# A minibinder for a STAS domain-containing protein from Methylophilus

A protein surface that mixes hydrocarbon with charge poses a problem of matching. Nonpolar side chains favor being covered, while polar groups give up their water cheaply only if they find a new partner. The site considered here, on a STAS domain-containing protein from Methylophilus, has both: helices rich in leucine and methionine, interspersed with polar residues and flanked by loops that carry aspartate and lysine. The binder is a helical protein of 91 residues.

Target sequence: MINTNEARCALTFSGELNIYNVAETLAQIKAEMSKTLPIYVDLSEVDEADAAGLQILMAIRLHTLSHGLAFQLENPSEAVMALIELSDMAGFFGVTQVLTDIAA

Starting binder: MAKFLLILFKFLAKFVKRRAKRNPEKKEQAKEFLEESKRQYEELAKKTGDKEYAEIAKEAKKAIKEIDDGDDDDEEPPTAEAVDAFKDFFN

Here is the predicted structure of the unmutated complex.
Amino acid sequence: MINTNEARCALTFSGELNIYNVAETLAQIKAEMSKTLPIYVDLSEVDEADAAGLQILMAIRLHTLSHGLAFQLENPSEAVMALIELSDMAGFFGVTQVLTDIAA
Amino acid sequence: MAKFLLILFKFLAKFVKRRAKRNPEKKEQAKEFLEESKRQYEELAKKTGDKEYAEIAKEAKKAIKEIDDGDDDDEEPPTAEAVDAFKDFFN
């Protein structure tokens, strides 16, 4: 469920971000994403994600880049973090915790 | 919708390929992810009758093969190209 009623655009997702909902989710995001406010993506309640889920997050990030908006992923679950690590997209999303625990 | 997802998937695949090249121990994991994606988009194409989703599955297969070939050595994914495609979709 997306919530845009505050001074910033807070996109909140829950449950699964997957191929079965990707088209509907993208359409909803297109209708509701701010073109002027910072966009914060709350992933704390996302239990599972797949490649389509990553594609959703990529669409949001590209939107913010194209409009010059601030962007932040908040509280990504272990499932979401694993996908970000697998795809080497931490820099693209601005997530810096990918390599902190293995200190070469 | 499927056309936009194809553009996003191509961009995603470039990141996955680069990671696999830089981290050979992750090569099998990357291929498993892409194989799963291929199966999912093949199933979606069949269920919906939309052949554009089959194009995404073909892109996943191509990326799997390219991981073994090592074709894009140490290249940065073309973010500017992806943004242009995104603007066309969200207009």

All structures and binding effects described here are computed, not measured, and may be mistaken. Each design makes one replacement in the incumbent, the best binder so far, and is compared with it.

## Two basic side chains

The first design makes R19K in helix 1 of the binder, where the arginine rests against the target's Asp88. Predicted binding is essentially unchanged, and the starting binder remains the incumbent. The lysine still meets Asp88, and it also touches the target's Glu85 and hydrogen-bonds to its backbone. The binder's Arg18 gains a bond to the backbone of Asp88. Either long, positive side chain seems to suit this acidic spot.

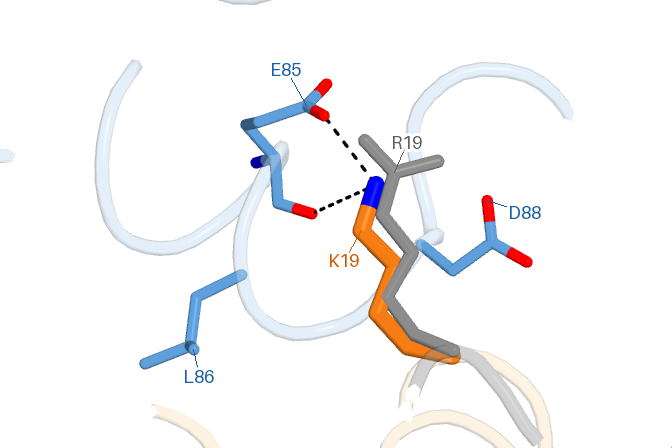
R19K beside the target's Glu85, Leu86 and Asp88, with the old side chain gray, the new one orange and target residues blue, as in all the close-ups. In every panel, a dashed line is a polar contact in that particular model; the text follows the consensus of the predictions, so the two can differ.

In helix 4, K87R replaces a lysine that lies against the target's Ser66. The modelled interaction gets neither stronger nor weaker, so lysine stays. The arginine finds no lasting partner on the target, which suggests that the contact with Ser66 is worth little.

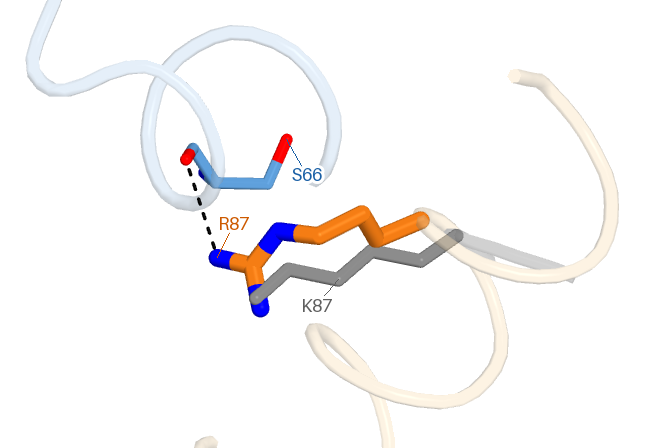
K87R and the target's Ser66.

## The amino terminus

The binder's opening methionine, in the loop before helix 1, lies on the target's Ala23 and Leu26. Shortening it through M1S is predicted to boost binding, and this design becomes the incumbent. The serine only grazes Leu26, so the contacts do not explain the gain. One possibility is that a small polar residue suits the start of a helix, where serine can cap exposed backbone NH groups.

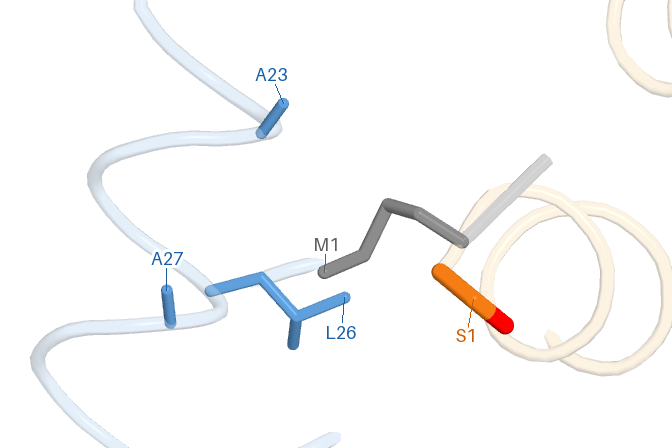
M1S with the target's Ala23, Leu26 and Ala27.

## Helix 4 and an outlying loop

F86E puts a negative charge in place of a helix 4 phenylalanine that covers the target's Ala59 and Leu62. The replacement is expected neither to help nor to hurt, and is not kept. The glutamate leaves Ala59, lies against Leu62 and His63, and hydrogen-bonds to His63 and Ser66. Nearby, the binder's Phe89 gains contact with the target's Lys30, including a backbone hydrogen bond, and Phe90 reaches the target's Ile29. These additions may offset the loss of the ring.

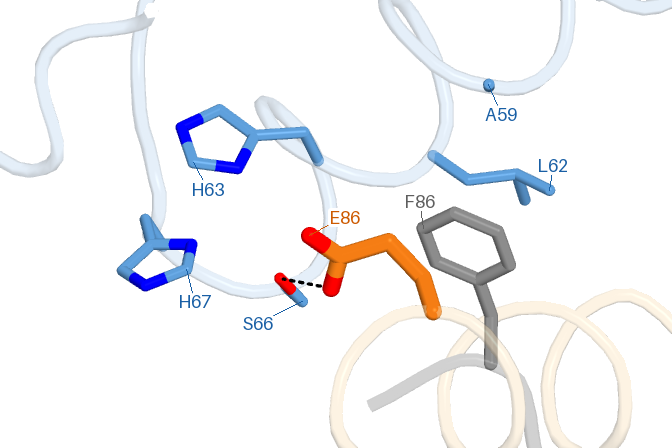
F86E among the target's Ala59, Leu62, His63, Ser66 and His67.

D50E lengthens an aspartate in a binder loop that has no regular contact with the target. Computed binding holds level, and the incumbent stands. The glutamate also stays clear of the target, as might be expected when the same charge is extended by just one methylene group. Elsewhere, the binder's Lys87 loses touch with the target's Ser66 at no evident cost.

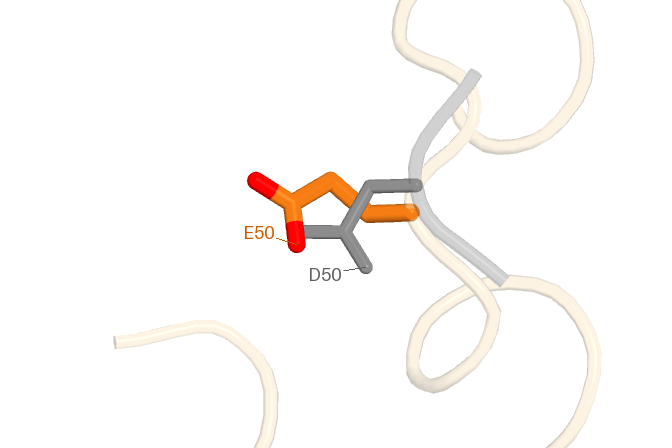
D50E, with no target residue close enough to be drawn.

Back in helix 4, the binder's Val83 sits on the target's Leu65 and Ser66. Enlarging it with V83L makes no appreciable difference to the modelled interaction, so valine is retained. The leucine touches only Ser66, while the binder's Phe89 picks up a backbone hydrogen bond to the target's Lys30. This position appears to accept either aliphatic shape.

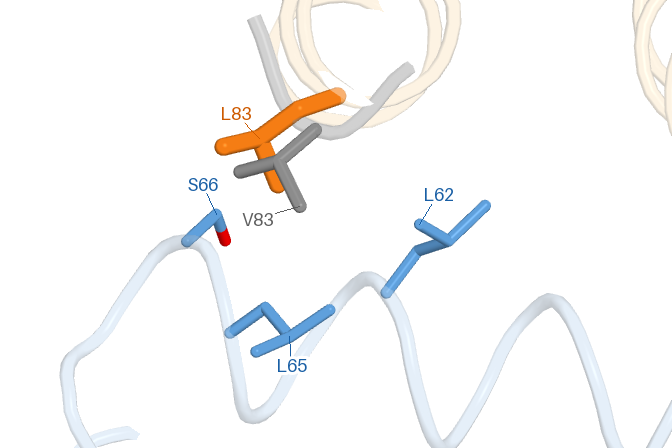
V83L facing the target's Leu62, Leu65 and Ser66.

## The target's surface from Glu85 to Phe92

The binder's Phe15, in helix 1, lies against the target's Met89 and Phe92, and F15I exchanges its ring for a branched aliphatic group. The modelled interaction gets weaker, and the design is set aside. Isoleucine keeps the contact with Met89 but loses Phe92. Since both side chains are nonpolar, the likely difference is the reach and flat face of the ring, which let it meet an aromatic partner.

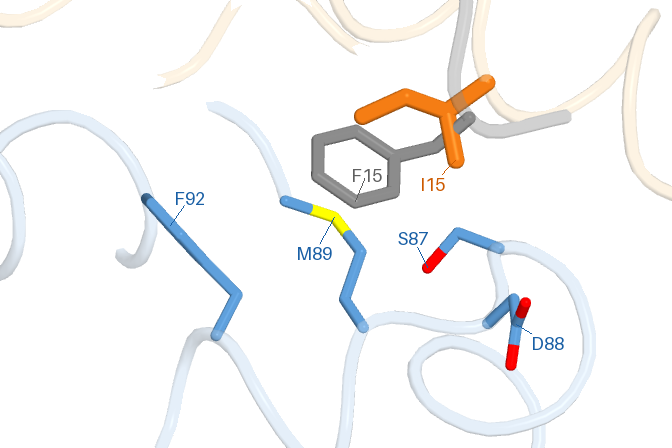
F15I with the target's Ser87, Asp88, Met89 and Phe92.

R19H returns to the binder's Arg19, which in the incumbent touches the target's Glu85, Leu86 and Asp88 and hydrogen-bonds to the backbone of the first two. Predicted binding stays about where it was, and arginine remains. Histidine preserves the bond to Glu85 and lies against Leu86 and Asp88. Because histidine is mostly uncharged at neutral pH, hydrogen bonding may count for more here than a full positive charge.

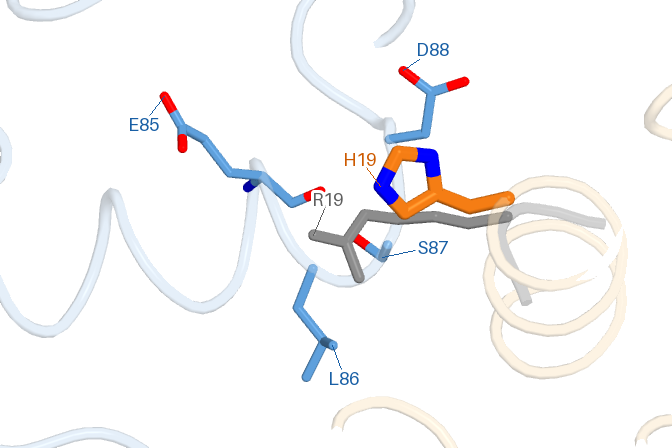
R19H near the target's Glu85, Leu86, Ser87 and Asp88.

In helix 2, A30L enlarges an alanine that makes no steady contact with the target. This replacement is expected to help, and it joins Ser1 in a new incumbent. The leucine reaches the target's Leu86, which the binder's Gln29 and Phe33 also touch. More complete burial of that nonpolar side chain is the probable benefit.

Other contacts shift too. The binder's Phe89 settles on the target's Lys30, and Phe90 gains His63 and a backbone hydrogen bond to Lys35. Meanwhile the binder's Phe4, Val16 and Arg19 lose their packing against Leu26, Ser87 and Glu85, respectively. The gain may therefore involve more than the new leucine pair.

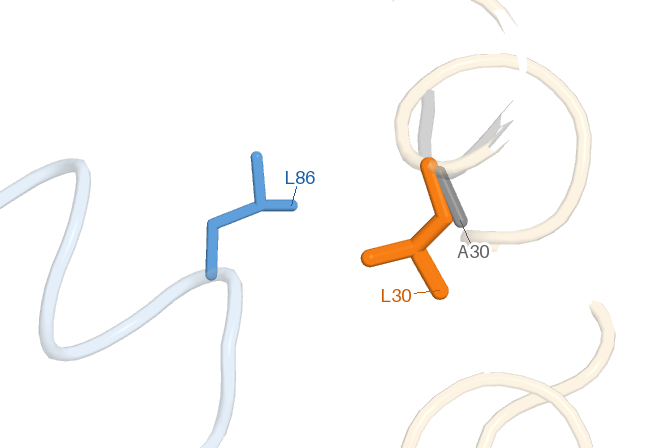
A30L and the target's Leu86.

## The nonpolar face of helix 1

The binder's Leu5 nestles against the target's Val22 and Leu26 and makes a backbone hydrogen bond with Gln55. Introducing a carboxylate here, L5D, is predicted to diminish binding, and the incumbent is unchanged. The aspartate merely brushes Gln55, with the nonpolar contacts and the hydrogen bond gone. Farther off, the binder's Phe11 gains the target's Leu62, while Phe90 loses its bond to Lys35. A short, charged group is probably a poor cover for this hydrocarbon patch.

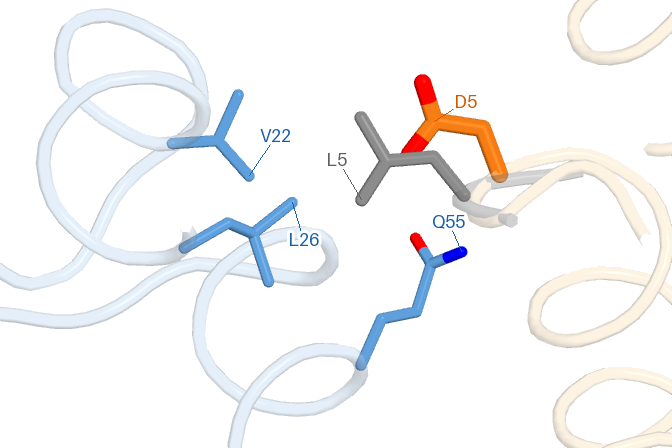
L5D beside the target's Val22, Leu26 and Gln55.

L5F offers an aromatic ring in place of the same leucine on the target's Val22 and Leu26. Modelled binding weakens, so leucine stays. The ring keeps both partners, the backbone bond to Gln55 survives, and contacts with the side of Gln55 and with Ala52 are added. Local contacts thus do not account for the decline. In helix 4, Phe90 gains the target's Leu26 but loses its bond to Lys35, and Phe89 no longer packs against Lys30. The bulkier ring may alter how the binder is seated.

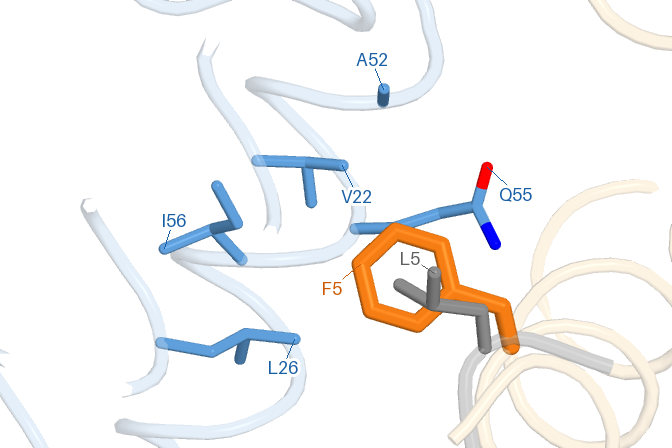
L5F among the target's Val22, Leu26, Ala52, Gln55 and Ile56.

Two turns along the helix, L12E replaces a leucine that contacts the target's Leu54 and Met58. The change is expected to hurt and is not carried forward. Glutamate still touches Met58 but gives up Leu54. Its carboxylate gains no hydrogen bond or salt bridge with the target, so the cost of shedding water probably goes unpaid.

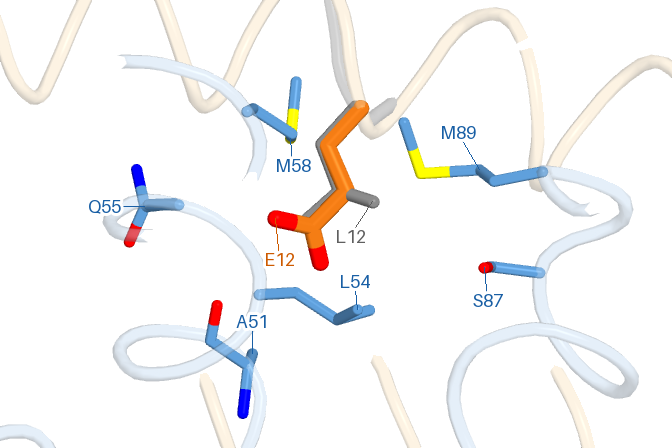
L12E with the target's Ala51, Leu54, Gln55, Met58, Ser87 and Met89.

## Toward either end of helix 1

R19K is now made in the incumbent carrying Ser1 and Leu30, where the arginine bonds to the backbone of the target's Glu85 and Leu86 and leans on Asp88. The modelled interaction is much the same, and arginine is kept. Lysine holds the Glu85 backbone bond and the Asp88 contact, drops the Leu86 bond, and forms a salt bridge with Glu85. The binder's Val16 also regains the target's Ser87. One set of polar interactions seems to be traded for another of similar value.

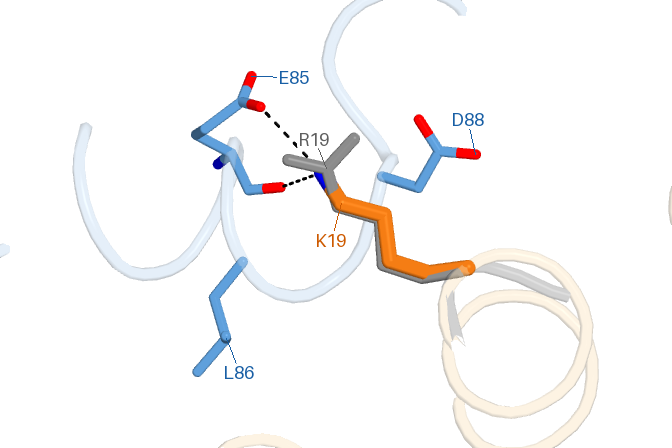
R19K next to the target's Glu85, Leu86 and Asp88.

At the start of the helix, A2G removes the methyl group from an alanine with no consistent target partner. No real change in binding is predicted, and alanine stays. Glycine makes no steady contact either, and its extra flexibility presumably matters little so near the terminus.

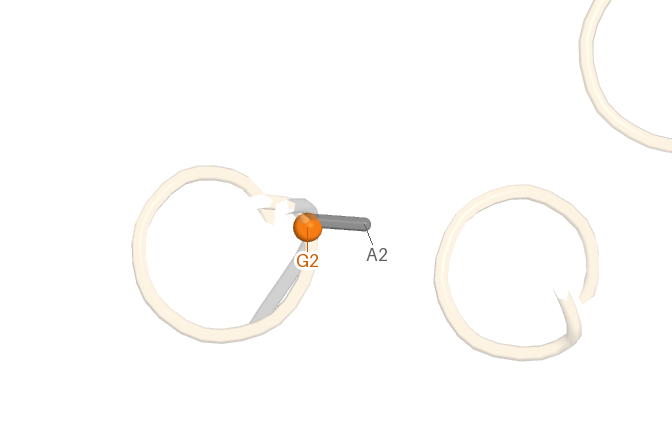
A2G, with no target residue near enough to be shown.

L5Q substitutes a neutral amide for the leucine that covers the target's Val22 and Leu26 and bonds through its backbone to Gln55. The modelled interaction gets weaker, leaving the incumbent in place. Glutamine only skims Val22, Ala23, Leu26 and Gln55. In helix 4, Ala82 loses the target's Leu62 and Phe90 loses its bond to Lys35. Taken with aspartate and phenylalanine, this suggests that the position needs both the nonpolar character and the shape of leucine.

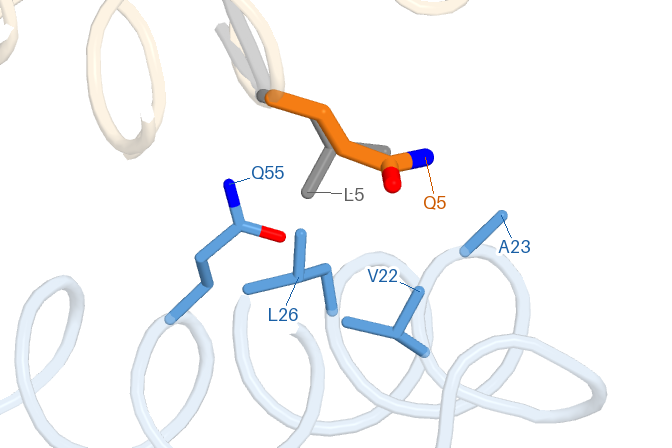
L5Q with the target's Val22, Ala23, Leu26 and Gln55.

R19Q removes the charge from the arginine that touches the target's Asp88 and bonds to the backbone of Glu85 and Leu86. The predicted effect is neutral, and the replacement is not adopted. Glutamine maintains both backbone bonds and rests on Leu86 and Asp88, while the binder's Phe11 gains the target's Leu62. Every residue tried here can donate a hydrogen bond, which may be why they perform alike.

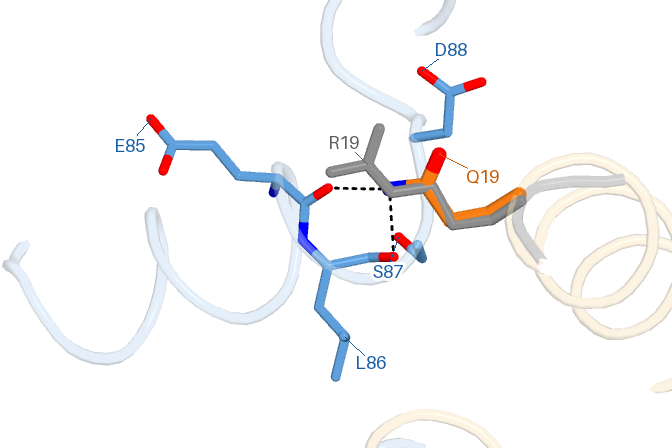
R19Q beside the target's Glu85, Leu86, Ser87 and Asp88.

S1P places a rigid ring where the binder's serine lightly brushes the target's Leu26. Proline is predicted to diminish binding, so serine is retained. The proline has no stable target contact. The binder's Phe4 gains the target's Leu26 and Ala59, and Leu5 packs against Gln55, but Val83 loses Leu65 and Phe90 loses its bond to Lys35. These mixed changes give no clear cause. Like methionine, proline lacks a hydroxyl that could cap the helix, though that explanation remains conjecture.

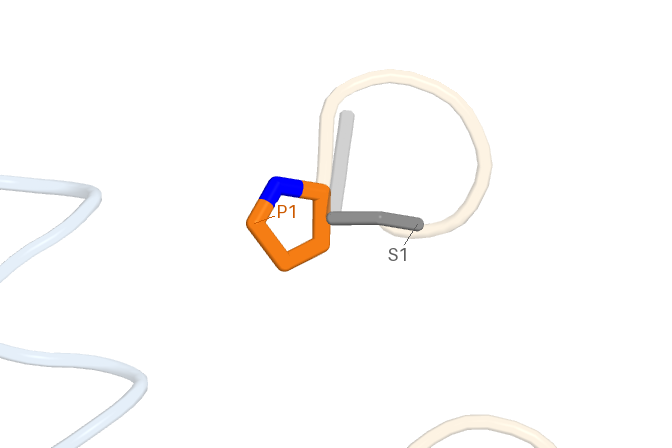
S1P, with no target residue close enough to appear.

## The interface as a whole

The best design carries M1S and A30L. Its predicted binding is far stronger than that of the starting binder, and its interface is modelled with confidence.

Final binder: SAKFLLILFKFLAKFVKRRAKRNPEKKEQLKEFLEESKRQYEELAKKTGDKEYAEIAKEAKKAIKEIDDGDDDDEEPPTAEAVDAFKDFFN

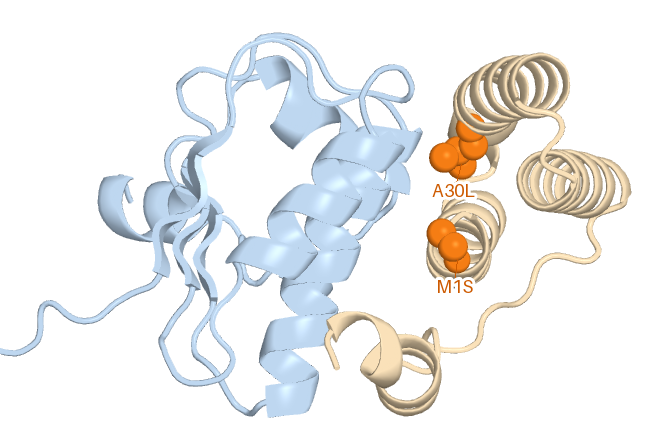
The final complex, with the target pale blue, the binder pale orange and the side chains that differ from the start shown as orange spheres.

The predictions favor a nonpolar face on helix 1 with well-matched shapes: leucine at binder position 5 for the target's Val22 and Leu26, leucine at 12 for Leu54 and Met58, and phenylalanine at 15 for Met89 and Phe92. They also favor leucine at 30 to cover the target's Leu86, and serine at the terminus. The binder's Leu8, Phe11, Arg18, Phe33, Tyr41, Phe89 and Phe90 supply further contacts, but their importance is untested.

There is more freedom elsewhere. Binder position 19 accepts charged or neutral hydrogen-bond donors for the backbone around the target's Glu85, and positions 2, 50, 83, 86 and 87 tolerate the replacements tried. The changes the predictions disfavor are polar or aromatic side chains at 5, a negative charge at 12, isoleucine in place of the ring at 15, and methionine or proline at 1.